Target: small ribosomal subunit protein uS15 (Terrabacteria group), numbered sequentially along the chain shown: MALSKELKAQLVQEFGKNAKDTGSTTVQIAILTKEIDQLNAHLAKNIHDFHSSRSLLIKVGQRRSLINYLKKNDVAAYEEVANKLGFRR

Starting binder, a nanobody (VHH), also numbered sequentially: QVQLQESGGGLEQPGGSLRLSCATSGVTGDNYVMGWYRQAPGKQRELVATFTVSGIEYYADFVEGRFTISRDNAKNTVYLQMNGLRPEDTAVYYCHALVISLPRNRVNHYWGQGTQVTVSS

The predicted pose of the binder on its target:
Amino acid sequence: MALSKELKAQLVQEFGKNAKDTGSTTVQIAILTKEIDQLNAHLAKNIHDFHSSRSLLIKVGQRRSLINYLKKNDVAAYEEVANKLGFRR
Amino acid sequence: QVQLQESGGGLEQPGGSLRLSCATSGVTGDNYVMGWYRQAPGKQRELVATFTVSGIEYYADFVEGRFTISRDNAKNTVYLQMNGLRPEDTAVYYCHALVISLPRNRVNHYWGQGTQVTVSS
């Protein structure tokens, strides 16, 4: 299930302070992170839901691509988003 | 290869406490989450508590604040602190890992052997 419009707006406000590509990338990483957490919670209760498992795989791959882009093009933005979202250091 | 080993189960009185541990091996990277499930005789396996990728803790409604999931990443171990035990908590408790493998394009579920928790007066 997609995030609510309210939560998306909050993430855009929190992560989109810079209107550069890294700001847009940062917002997308934040949105994907919340969507992944929701899918994890759903799958924890519905382990055999193949469609949700496939969606999870796709979103994790998408987020990894964006994280790799940020690491290559703006390490400071990556470090900030990693700290805000609680990524492993 | 992923291996999970539970410990810490046993016999306890109502109101008592137990701490379950799950040692993990064979898991690499950041694309996995760990949790605890339980299965009473004649019932389906059900979620007790789990982490998400972001480290958010989810608990089943029946936990009612009595159990706490935690982890020690240095020891590759996940814990379930169980307080206020009730007879209905009697079950085999299973450690669970959900592993996302982008190179293999797969999501895999791994289970430990289970540890028995029995709560009776």

Everything here, structures and binding outcomes alike, is computed; nothing has been measured.

The first candidate carries two edits, D30L and S54F. D30 sits in CDR1, the binder's first recognition loop, and rests against the target's R88. S54 sits in CDR2 and hydrogen-bonds to the target's D37 through both its backbone and its side chain. Relative to the baseline, D30L with S54F is predicted to make the binder a much poorer binder of the target. The model settles on no reliable placement, so there are no new contacts to read. A likely reason is lost polarity: leucine has no charge to offer an arginine, and phenylalanine's side chain cannot hydrogen-bond to an aspartate. The pair is tested together, so the blame can't be divided. The baseline stays as it was.

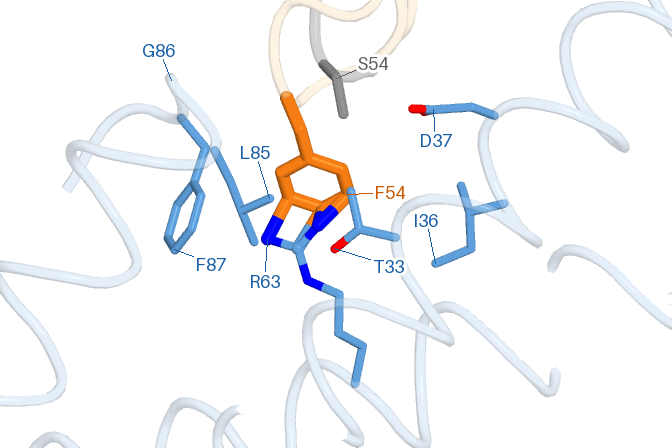
Close-up of S54F, with the old side chain in gray, the new one in orange and target residues including T33, I36, D37 and F87 in blue. Each close-up shows one of several predicted models, with close polar atoms joined by dashes; the text follows the consensus of the predictions, so the two can differ.

The next candidate combines L98P and V107W, both in CDR3, the longest recognition loop. L98 only grazes the target's L43 and L56, while V107 packs against S53. For the L98P and V107W variant, the interface with the target is predicted to bind much worse. Again the model gives no trustworthy pose. Proline restricts the backbone and tryptophan is far larger than valine, so the loop may no longer fit its old course, though the pair doesn't show which edit matters more. The baseline is unchanged.

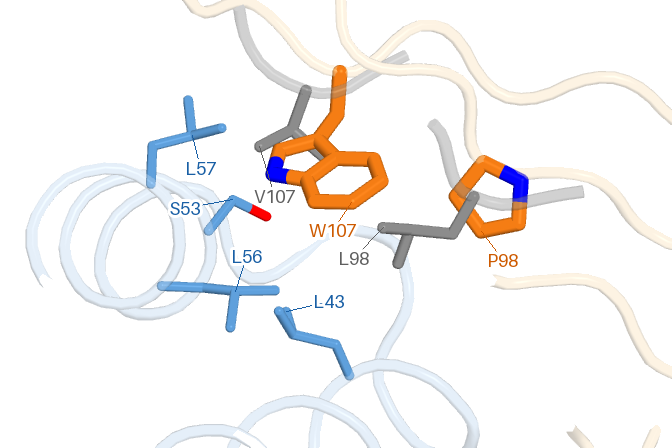
Close-up of L98P and V107W, with the target's L43, S53, L56 and L57.

Next come S101D and L102Y, neighbors in CDR3. S101 merely brushes the target's L57. L102 does more, packing on V60, G61 and R64. For the binder carrying S101D and L102Y, the association with the target is predicted to be disfavored relative to the baseline. D101 has no steady contact, and Y102 keeps only R64. Elsewhere L98 now packs on L56 and V107 on L57, while N105 lets go of L57. The likely cost is the lost greasy contact with V60, which those gains don't seem to repay. The baseline carries on without these edits.

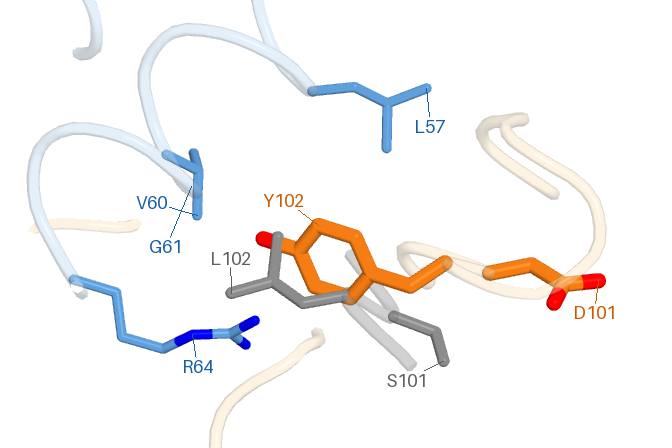
Close-up of S101D and L102Y, with the target's L57, V60, G61 and R64.

T52A is a single edit in CDR2. T52 both hydrogen-bonds to the target's D37 and packs against it. So here's the deal with the T52A variant: it is predicted to bind the target much worse. No confident placement comes out of the model. Alanine has no hydroxyl, so its side chain can't hydrogen-bond to D37, and that is the probable reason. With only one edit in play, the drop belongs to position 52 in this baseline, which is kept.

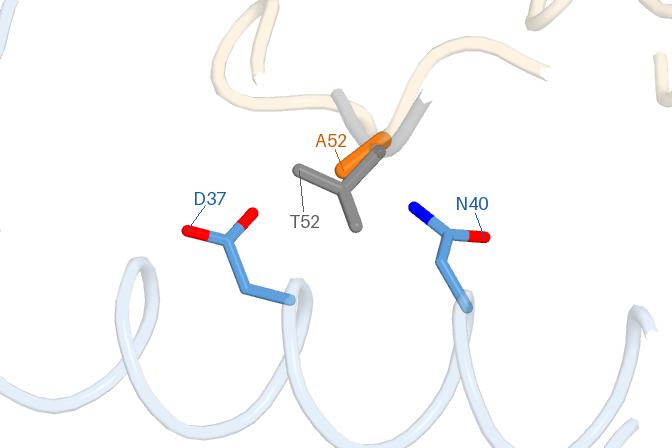
Close-up of T52A, with the target's D37 and N40.

The next candidate pairs T52Y in CDR2 with L102N in CDR3. As before, T52 is bonded to and packed on the target's D37, and L102 covers V60, G61 and R64.

mutation: T52Y, L102N | predicted binding call: greatly weakened relative to the baseline.

The new contacts can't be read, because the pose is unreliable. Tyrosine keeps a hydroxyl but brings a large ring, and asparagine puts a polar group where leucine met V60. Either could hurt, and the pair doesn't say which does. The baseline holds.

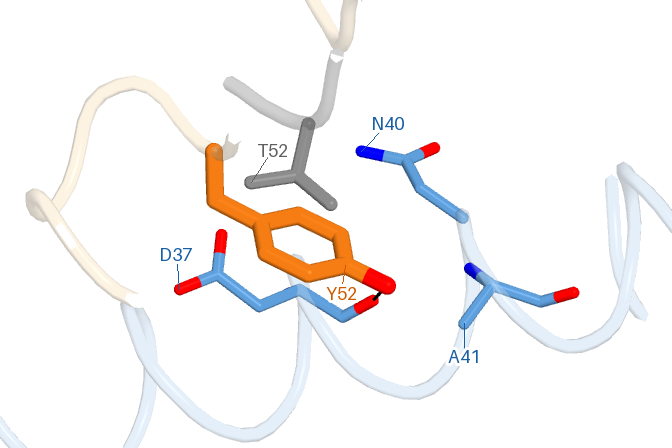
Close-up of T52Y, with the target's D37, N40 and A41.

S54K and N105W come next. S54, in CDR2, bonds to the target's D37 through backbone and side chain; N105, in CDR3, packs on L57. For binding to the target, S54K with N105W is predicted to be strongly detrimental. The model finds no dependable arrangement. Lysine's positive charge might be expected to suit D37, and tryptophan's ring to suit L57, so matching character isn't enough here; both side chains are much larger than the ones they replace, and crowding is a plausible cause. Neither edit is carried forward.

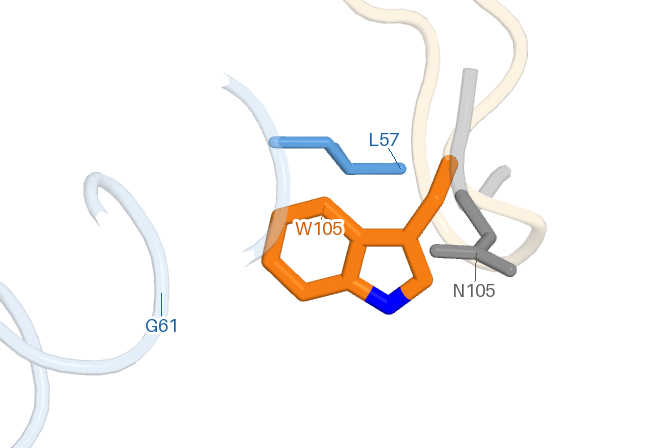
Close-up of N105W, laid onto the earlier design's pose, with the target's L57 and G61.

This candidate changes two CDR3 residues, L98W and H109M. L98 lightly touches the target's L43 and L56, and H109 packs on I47. Relative to the baseline, L98W with H109M is predicted to make the binder a much poorer binder of the target. There is no settled pose to inspect. Both replacements are hydrophobic and face hydrophobic residues, so greasiness alone doesn't secure the site; tryptophan's bulk at 98 may be a problem, but the pairing leaves that open. The baseline remains.

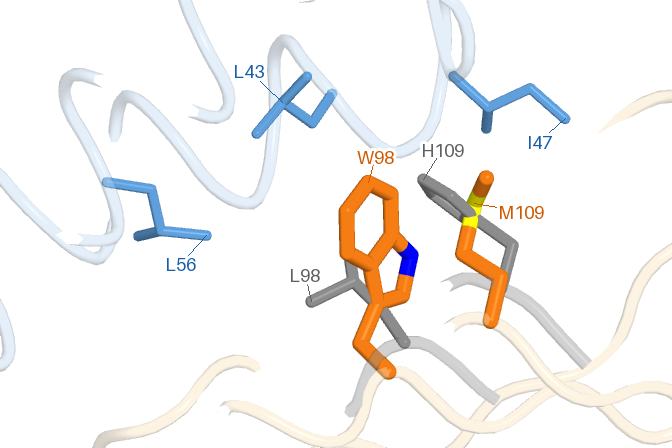
Close-up of L98W and H109M, with the target's L43, I47 and L56.

S101T and V107A are also CDR3 edits. S101 brushes the target's L57, and V107 packs on S53. For the S101T and V107A variant, the interface with the target is predicted to bind much worse. The model can't place the variant with confidence. Alanine is smaller than valine and offers less surface for packing, which may contribute. S101T only adds a methyl group, yet its share can't be separated. The baseline is retained.

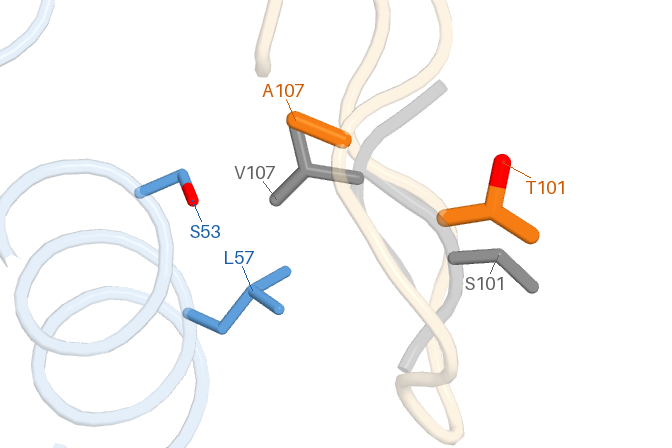
Close-up of S101T and V107A, with the target's S53 and L57.

Next are D30N in CDR1 and N105D in CDR3. D30 lies against the target's R88, and N105 packs on L57. For the binder carrying D30N and N105D, the association with the target is predicted to be strongly disfavored relative to the baseline. No reliable contacts can be listed. The two edits in effect move a negative charge from beside an arginine to beside a leucine, a poor exchange on simple charge grounds. Which half costs more is unknown. The baseline keeps D30 and N105.

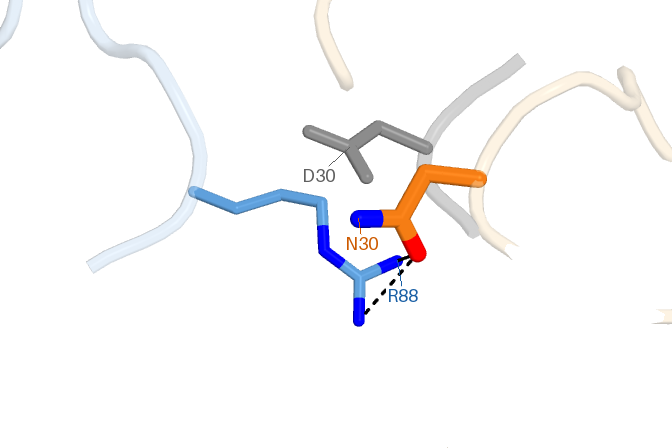
Close-up of D30N, with the target's R88.

L98M and N105I swap two more CDR3 side chains. L98 grazes the target's L43 and L56, while N105 packs on L57. So here's the deal with the L98M and N105I variant: it is predicted to bind the target worse. M98 packs more firmly on L56, but I105 only skims L57. V107 shifts from S53 to L57. These contacts are rearranged more than lost, so they don't really explain the drop. The baseline stays in place.

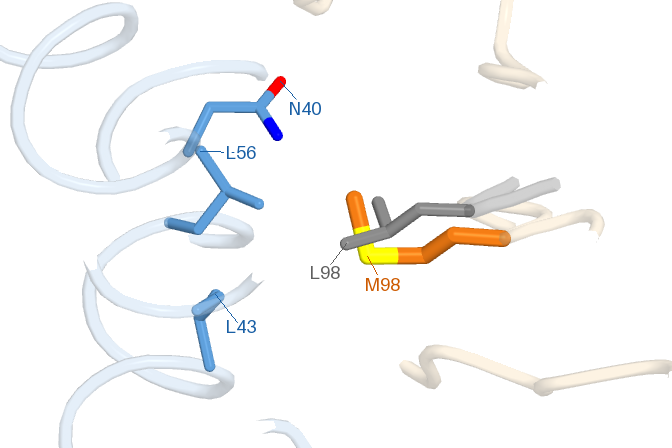
Close-up of L98M, with the target's N40, L43 and L56.

The following candidate joins I56L in CDR2 and S101G in CDR3. I56 lightly touches the target's D37, and S101 does the same to L57.

mutation: I56L, S101G | predicted binding call: about unchanged relative to the baseline.

Both new residues keep those light touches. I100 gains packing on L57, whereas L102 loses its contacts with V60, G61 and R64. The gain may offset the loss, though that is only a guess. With no clear advantage, the edits are not adopted.

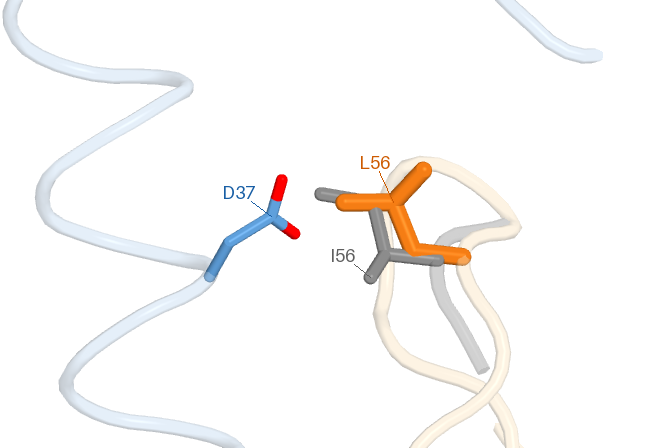
Close-up of I56L, with the target's D37.

V53S in CDR2 is tried with S101D in CDR3. V53 packs on the target's I36 and bonds to N40 through its backbone; S101 only brushes L57. For binding to the target, V53S with S101D is predicted to be beneficial. Neither S53 nor D101 holds a steady contact, and T52 loses its hold on D37, as does the backbone of S54. In CDR1, however, D30 forms a salt bridge with R64, and N31 hydrogen-bonds to N40 and packs on V60. The opposite charges of D30 and R64 plausibly help pay for the losses. Credit stays with the pair, and both edits enter the new baseline.

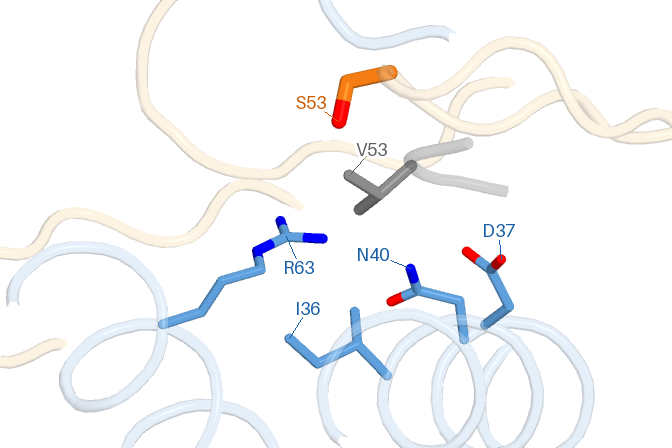
Close-up of V53S, with the target's I36, D37, N40 and R63.

G55T is a lone edit in CDR2. G55 makes no steady contact with the target. Relative to the baseline, G55T is predicted to make the binder a poorer binder of the target. T55 makes no steady contact either, so the interface doesn't explain the drop. Glycine is the most flexible residue, and a side chain here may stiffen the loop. The baseline keeps G55.

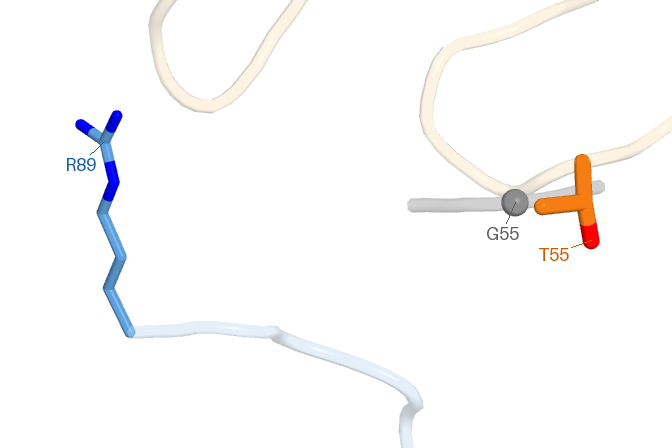
Close-up of G55T, with the target's R89.

D30Y in CDR1 is joined by I100Y in CDR3. In the current baseline D30 packs on and salt-bridges the target's R64, and I100 packs on L56, L57 and V60. For the D30Y and I100Y variant, the interface with the target is predicted to bind much worse. The binder shifts its pose. Y30 packs on R63, R64, I67 and F87, and its backbone bonds to R63; Y100 bonds to N40 and packs on L56 and V60. Y58 moves from K45 to A41. The D30 salt bridge and both N31 contacts, with N40 and V60, are gone. Losing the charge pair is a likely part of the cost, even with so many new contacts. The baseline is not changed.

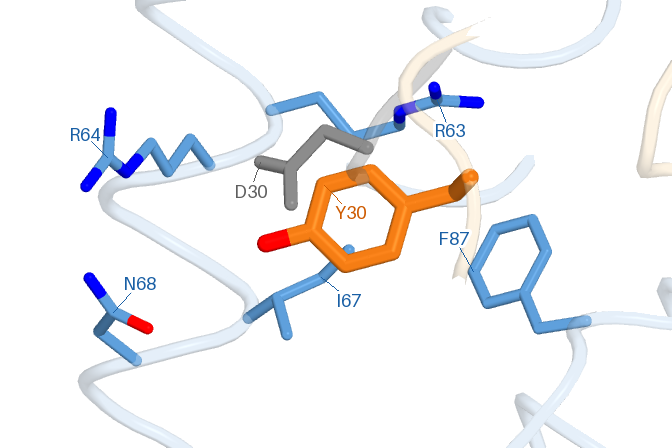
Close-up of D30Y, the old binder laid onto the new pose, with the target's R63, R64, I67, N68 and F87.

I100V is a single edit in CDR3, at the residue packed on the target's L56, L57 and V60. For the binder carrying I100V, the association with the target is predicted to be favored over the baseline. V100 still packs on L56 and V60 but drops L57, so contacts alone don't explain the gain. Valine stays hydrophobic while being slightly smaller, which may ease the fit. I100V joins the baseline.

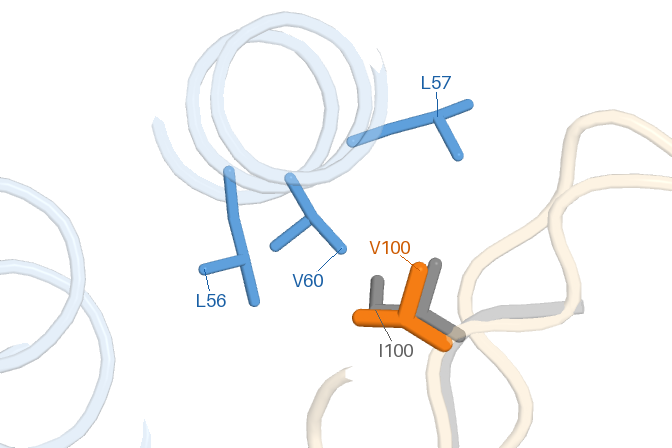
Close-up of I100V, with the target's L56, L57 and V60.

S54N and Y58R are both CDR2 edits. In this baseline S54 hydrogen-bonds to the target's D37, and Y58 packs on K45. So here's the deal with the S54N and Y58R variant: it is predicted to bind the target better. N54 keeps the bond to D37, and R58 packs on A41 instead of K45. Asparagine is polar, which suits an aspartate partner, and moving a positive side chain off a lysine avoids a clash of like charges. How the two share the gain isn't shown. Both edits are carried forward.

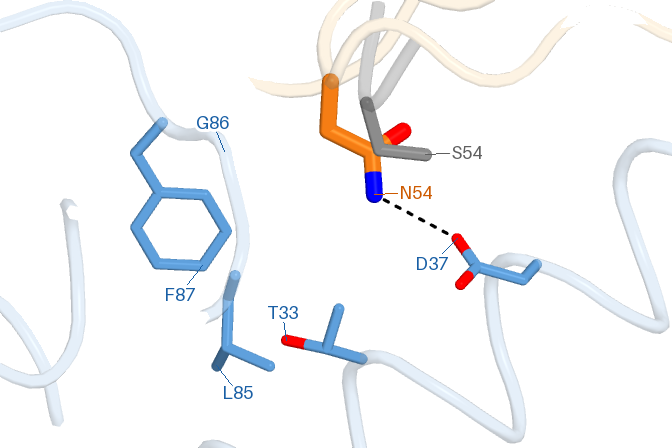
Close-up of S54N, with the target's T33, D37, L85, G86 and F87.

R58N revisits position 58 by itself. R58 packs on the target's A41.

mutation: R58N | predicted binding call: roughly unchanged relative to the baseline.

N58 makes no steady contact, so the packing on A41 seems to contribute little. The baseline keeps R58.

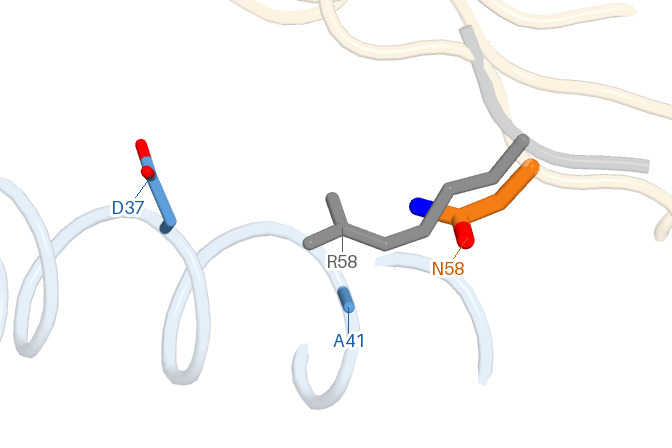
Close-up of R58N, with the target's D37 and A41.

D30G in CDR1 comes with L102G in CDR3. D30 packs on and salt-bridges the target's R64, with its backbone bonded to R63; L102 packs on V60, G61 and R64. For binding to the target, D30G with L102G is predicted to be strongly detrimental. The binder takes up a different pose, in which G30 keeps only a backbone bond to R64 and G102 has no steady contact. Glycine has neither a charge for R64 nor a side chain to cover V60, so two useful anchors probably vanish together. Neither edit is kept.

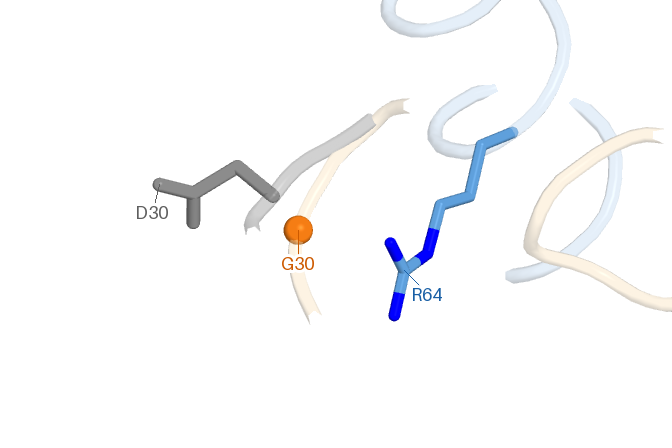
Close-up of D30G, the old binder laid onto the new pose, with the target's R64.

The best design overall is therefore the baseline carrying V53S, S101D, I100V, S54N and Y58R, and it is predicted to bind far better than the starting binder: QVQLQESGGGLEQPGGSLRLSCATSGVTGDNYVMGWYRQAPGKQRELVATFTSNGIERYADFVEGRFTISRDNAKNTVYLQMNGLRPEDTAVYYCHALVVDLPRNRVNHYWGQGTQVTVSS

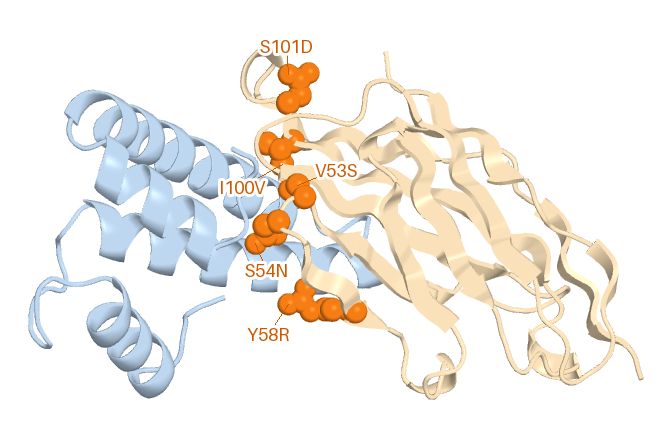
The whole final complex, with the target in pale blue, the binder in pale orange and the side chains that differ from the start shown as orange spheres.

What this target wants, as far as the predictions go, is a greasy center with well-placed polar contacts around it. The center is the target's L43, I47, L56, L57 and V60, met mostly by CDR3. Position 100 favors a modest hydrophobic side chain: valine alone improves on isoleucine, while tyrosine appears only in a failing pair. Leucine is the safest choice at 102, since tyrosine, asparagine and glycine all come with losses, though always beside another edit. Leucine at 98 and valine at 107 also outlast their tested replacements, again only in pairs. At 105, asparagine is kept over tryptophan, aspartate and isoleucine, so a hydrophobic neighbor doesn't automatically call for a hydrophobic partner.

Around that center, charge and polarity matter. The predictions favor an acidic residue at 30 facing the target's arginines; leucine, asparagine, tyrosine and glycine there all belong to much weaker candidates, each with a second edit. Position 54 favors a small or medium polar side chain that can bond to D37, with asparagine in the best design and phenylalanine and lysine in poor ones. T52 is essential in the starting context, but its contact with D37 disappears when V53S and S101D come in, so its later importance is unclear.

Some positions look more forgiving. At 58, arginine and asparagine are predicted to perform about equally. Position 101 makes little contact, and its aspartate appears in both a better and a worse candidate, so the partner edit matters. G55 is best left alone despite touching nothing. The main things to avoid are bulky swaps in CDR3, loss of the negative charge at 30, and the assumption that more contacts mean stronger predicted binding.